Side-chain changes in a minibinder against a histidine kinase

The target is a histidine kinase from Alphaproteobacteria.

Target sequence: MPLILLADDDDILADLVRFRLESEGHRLIVASDGAQAVELAREHRPDLIILDSMMPILTGPEALRRIREDAETAGIPVVMLTSRKGEDDVVSALKLGANEYITKPFRPQELAARVESVLRQSGKGGNAA

Starting binder sequence: PSMREILDFVDRTVARFDRVPEGRRTGVLSARETAEERARIRGNVATIHQLNRELKAAEAANQ

Structure prediction before any mutation:
Amino acid sequence: MPLILLADDDDILADLVRFRLESEGHRLIVASDGAQAVELAREHRPDLIILDSMMPILTGPEALRRIREDAETAGIPVVMLTSRKGEDDVVSALKLGANEYITKPFRPQELAARVESVLRQSGKGGNAA
Amino acid sequence: PSMREILDFVDRTVARFDRVPEGRRTGVLSARETAEERARIRGNVATIHQLNRELKAAEAANQ
């Protein structure tokens, strides 16, 4: 059962996304800021990380950089949640080593499908079906 | 309600939340308008969790 770290400072959105992904058979841990995201990634070694781009303490890109710097977490696939405000945010996320990005607004069904795709590509899903 | 119906409600609630209402015609959404929309979404979240609890209780009762 894949473990997913979701980092988003909006606790209401995080709860909805968590509900959706847990119902699909994933386990979730939630970080409310980028610093907590880095800490929990190191502690729990999740199979996938979802990072909101705008968070207090550390932004998503800053957290991603830290995750990629640490050999213990550098290989974990990362999906970025970005705003529609700028194409530069998408390019920046990919340059920093994000595996995928999803623009807000998003549908949780699409997020769940994209998470499954990334997990399958990384071999962390382990699902035979 | 089925789990699929609950998940559809989750998806619609996120769409409502993530998609700032297109009716924001007077410029930046005010703090009051944002709070009202978030309160409405929070109500939907509470309903989602209640429906899930009822579904799980009904499933357990059928054991």

All structures and outcomes described here are computed predictions, and none has been measured.

The first variant, D11→E/V45→I, is predicted to be very harmful. In the starting binder, D11 on helix 1 forms a salt bridge with target R20 and touches P108, while V45 on helix 2 rests against target L16. Both side chains grow, but the variant cannot be placed reliably and neither change can be singled out. The starting design remains the incumbent, the best so far.

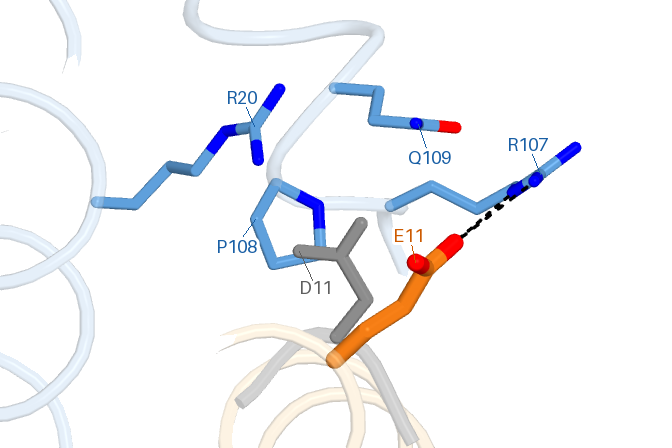
Binder D11→E near target R20, R107, P108 and Q109, with the old side chain gray, the new one orange and target residues blue. Only one of the repeated predictions is pictured each time, with dashes for its possible hydrogen bonds; a bond that most other predictions lack is treated as absent in the text.

R38→F, on helix 2, is predicted to do great harm. An aromatic ring cannot replace the arginine's salt bridge to target D10, which may be why no dependable binding arrangement emerges.

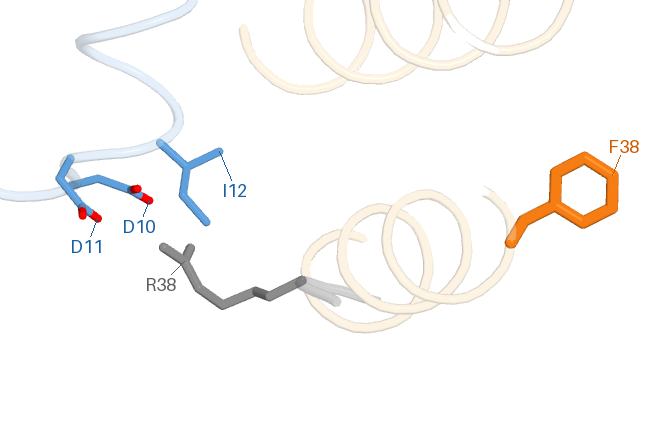
Binder R38→F, overlaid on the earlier pose, with target D10, D11 and I12.

D11→E alone is predicted to be very harmful too. Glutamate keeps the charge that pairs with target R20, yet the binder's placement becomes uncertain, leaving no contacts to explain why.

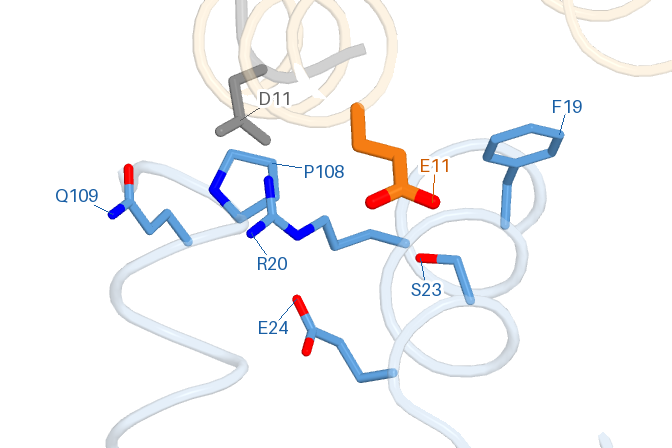
Binder D11→E, overlaid on the earlier pose, near target R20, P108 and Q109.

D11→E/V28→A is predicted to be helpful and becomes the incumbent. Binder E11 bridges to both target R20 and R107, lies against P108 and Q109, and hydrogen bonds to the Q109 backbone. Binder M3 and V10 gain contact with target F19 and P108, respectively. Since glutamate alone was harmful, the alanine matters here, though contacts do not show how: position 28 lies in a binder loop and never steadily touches the target with either residue.

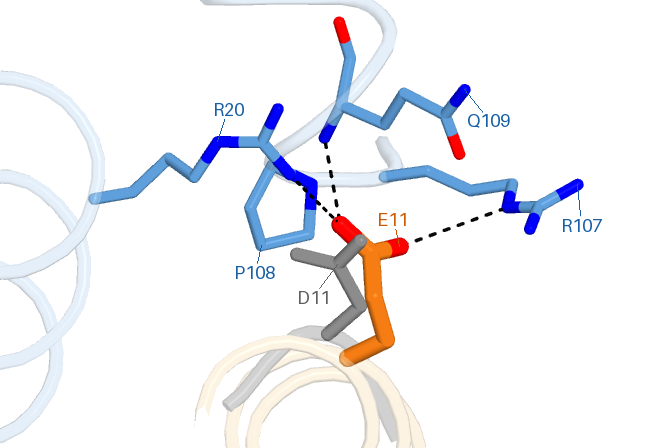
Binder D11→E with target R20, R107, P108 and Q109.

For D18→F, the prediction is severe harm. The aspartate on helix 1 sits against target P105. Although aromatic rings often pair well with proline, this variant has no trustworthy placement, perhaps because the site cannot take the bulk.

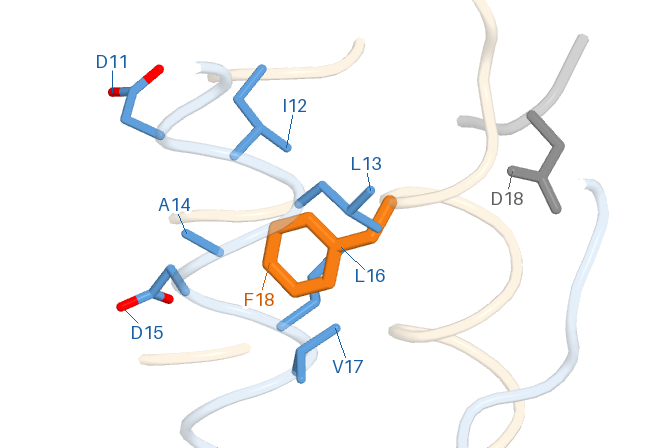
Binder D18→F, overlaid on the earlier pose, with target residues D11 through V17.

I41→M/I48→L is predicted to be strongly harmful. In the incumbent's helix 2, I41 grazes target I12 and I48 leans on target F19. Both replacements are hydrophobic, so the uncertain docking that follows suggests that shape matters at one or both positions.

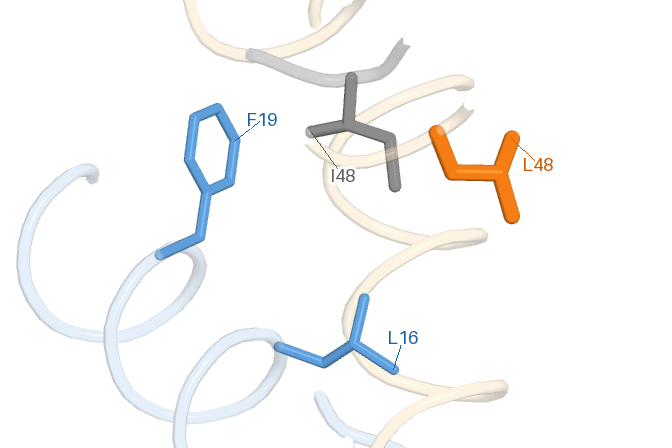
Binder I48→L, overlaid on the earlier pose, with target L16 and F19.

V10→W/R42→K is also predicted to be very harmful. Binder V10 fits against target F19 and P108, while binder R42 pairs with target D11 and touches I12. The variant yields no reliable complex, and either the large indole or the loss of arginine's broad charged group could be responsible.

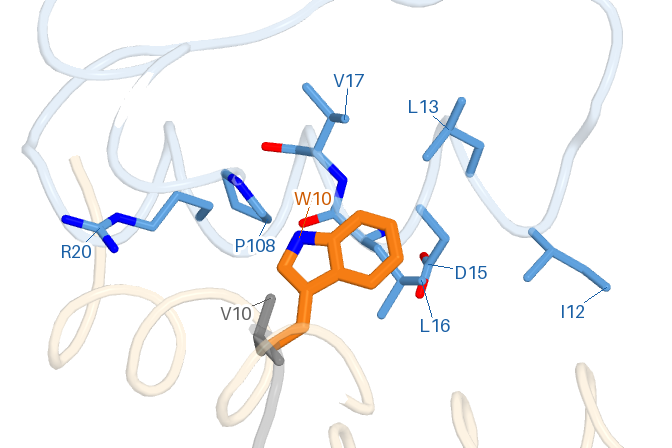
Binder V10→W, overlaid on the earlier pose, near target L13, L16, R20 and P108.

V45→I is predicted to be helpful and is carried forward. Valine reaches only target L16, whereas isoleucine spans I12 and L16, so its extra carbon plausibly covers more of this hydrophobic surface. The same change appeared in the harmful first variant, but there it accompanied D11→E without the loop alanine.

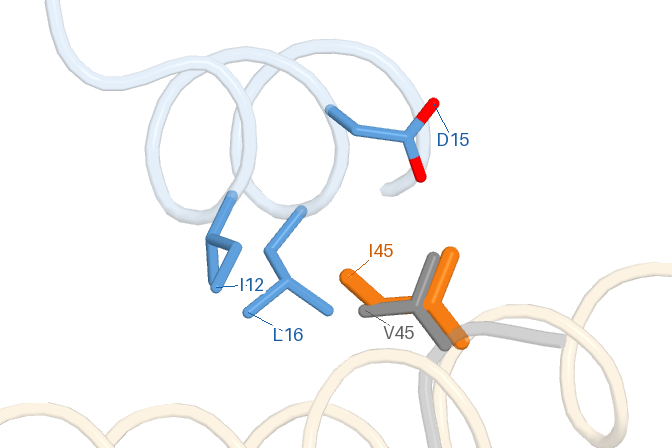
Binder V45→I with target I12, D15 and L16.

P21→K, on helix 1, is predicted to be very helpful and joins the incumbent. Proline makes no lasting target contact, but lysine forms a salt bridge with target D10, despite the like charge of target K104 nearby. Binder H49 also regains packing against target F19. The new charge pair probably contributes, and removing proline may ease the helix geometry.

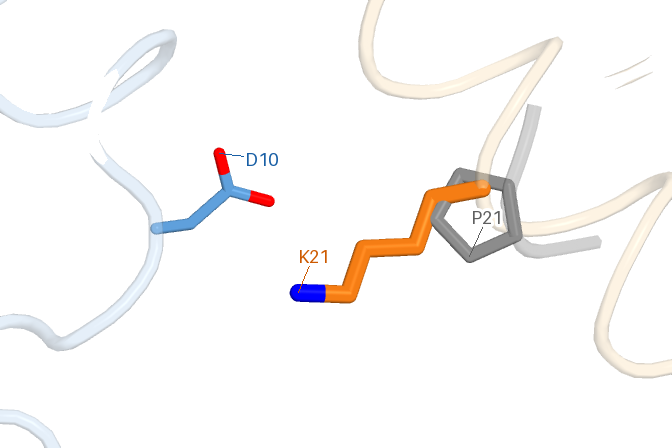
Binder P21→K with target D10.

L7→W is predicted to be harmless but brings no gain, so leucine stays. On helix 1, leucine contacts target F19 and R20. Tryptophan instead lies along R20, S23 and E24 and hydrogen bonds to S23, which appears to offset giving up F19.

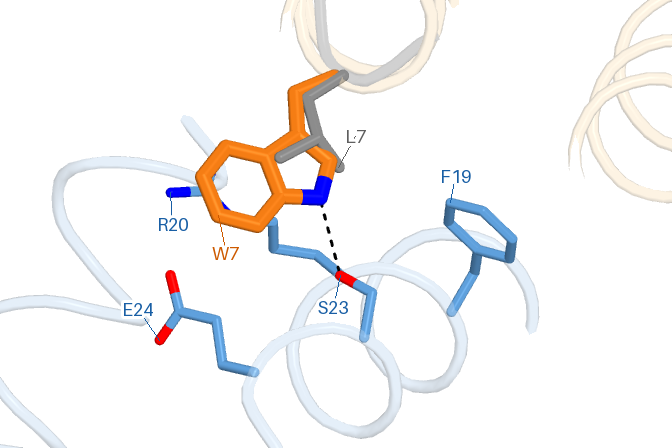
Binder L7→W with target F19, R20, S23 and E24.

Severe harm is predicted for V10→W/N52→M. Binder M52 touches target F19, as the asparagine did. Binder W10 keeps valine's partners, adds target L16, R20 and F106, and hydrogen bonds to the L16 backbone. However, the binder shifts: its I6 loses target F19, and its L7 loses both F19 and R20. The indole seems to displace its neighbours, although it is never tested alone.

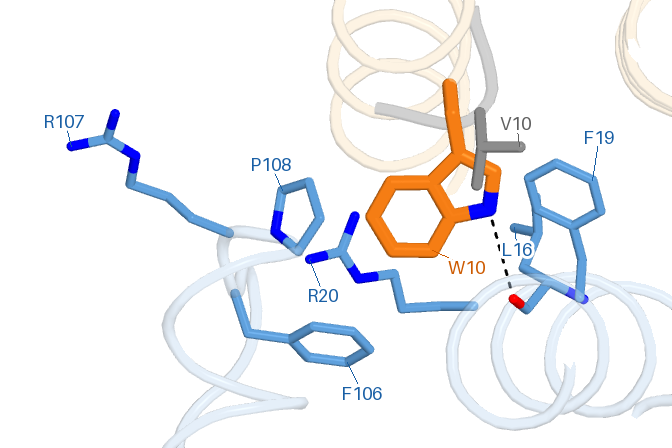
Binder V10→W with target L16, F19, R20, F106, R107 and P108.

R38→I is predicted to be harmless, with no advantage, and is not kept. Isoleucine preserves contact with target I12 but gives up salt bridges to target D10 and D11, and binder F17 loses target L13. In possible compensation, binder L7 gains target S23, V10 gains target L16, and K21 is no longer close to target K104. The arginine's salt bridges thus appear dispensable in this incumbent.

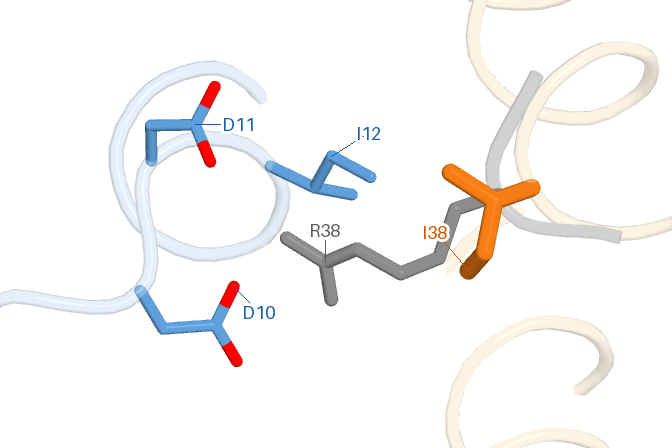
Binder R38→I with target D10, D11 and I12.

V10→A/R38→E is predicted to be highly harmful. Binder A10 only brushes target L16 and F19, where valine sat against F19 and P108. Binder E38 keeps target I12 without the salt bridges, while binder F17 and K21 again part from target L13 and K104. Because R38→I tolerated those same losses, the likelier causes are a gap at position 10, a negative charge facing the target's aspartates, or both.

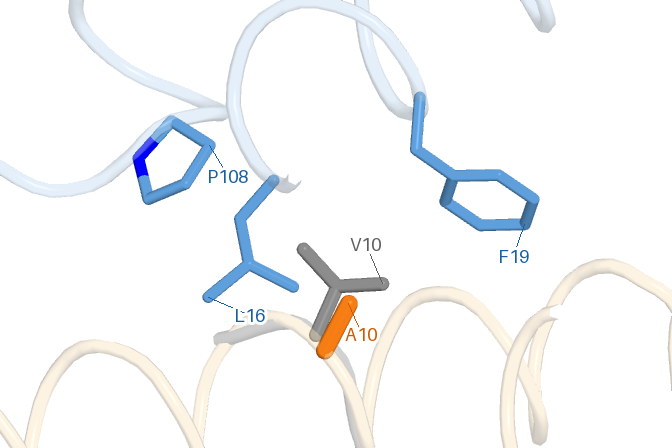
Binder V10→A with target L16, F19 and P108.

With N52→Q, the predicted effect is neutral and the incumbent stands. Either amide on helix 2 rests against target F19, so the added length seems to offer nothing.

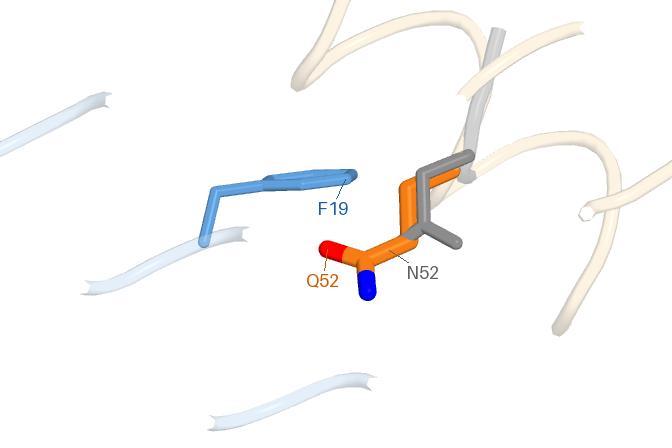
Binder N52→Q with target F19.

The reversion E11→D is predicted to be harmful. Aspartate holds on to target R20 and P108 but loses the R107 salt bridge and all contact with Q109, and binder V10 comes away from target P108. This suggests that glutamate's extra reach is useful once binder A28 is present, and E11 is retained.

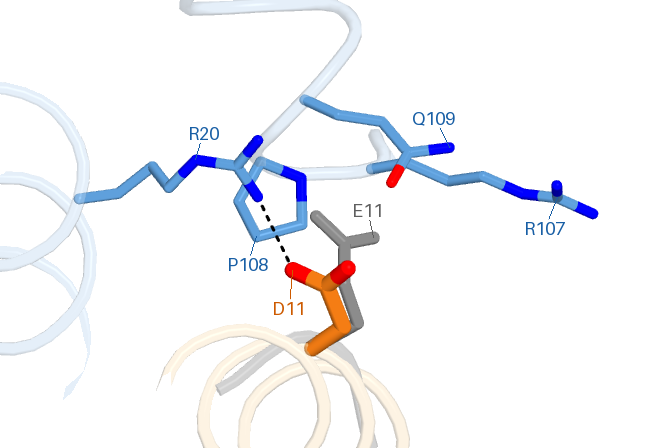
Binder E11→D with target R20, R107, P108 and Q109.

T47→V is predicted to be harmless, with no benefit, and is not adopted. Neither residue at this helix 2 position steadily touches the target, consistent with the lack of effect.

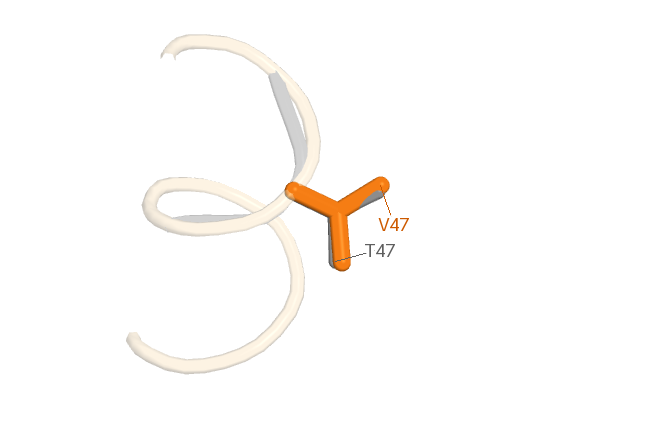
Binder T47→V, with no target residue near enough to be drawn.

The best design overall carries D11→E/P21→K/V28→A/V45→I. It is predicted to be far better than the start, and its interface is modelled with confidence.

Final binder sequence: PSMREILDFVERTVARFDRVKEGRRTGALSARETAEERARIRGNIATIHQLNRELKAAEAANQ

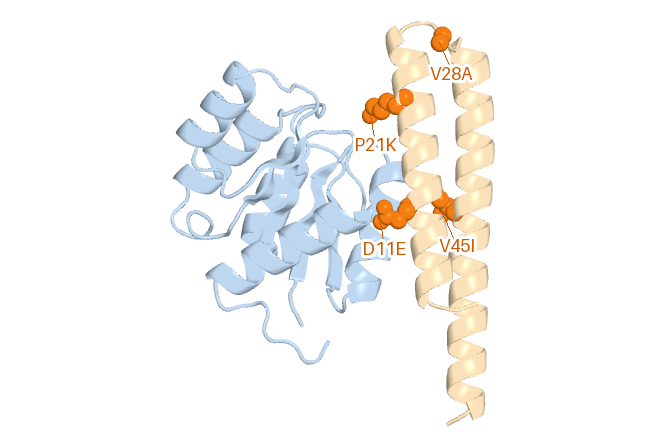
The final complex, with the target pale blue, the binder pale orange and side chains that differ from the start as orange spheres.

The predictions favor a binder that covers the target's hydrophobic I12, L13, L16, F19 and P108 with closely fitted side chains. Binder I6, L7, V10, T13, V14 and F17 supply this surface from helix 1, and I41, I45, I48, H49 and N52 from helix 2. Isoleucine is preferred to valine at position 45 once E11 and A28 are in place, and valine is the safest choice at position 10.

Around this patch, the predictions favor long side chains that complement the target's charges. These are glutamate at binder position 11, accompanied by alanine at 28, to reach target R20 and R107, and lysine at 21 to reach target D10. Binder R38 and R42 also meet the target's aspartates, though isoleucine serves about as well at 38 in the final design. L7→W, T47→V and N52→Q are likewise tolerated.

The predictions disfavor shortening binder E11 and, in the backgrounds tested, phenylalanine at 18 or 38. Tryptophan or alanine at 10, glutamate at 38, and the replacements tried at 41, 42 and 48 also warrant caution, as does methionine at 52, although each appears only alongside another change.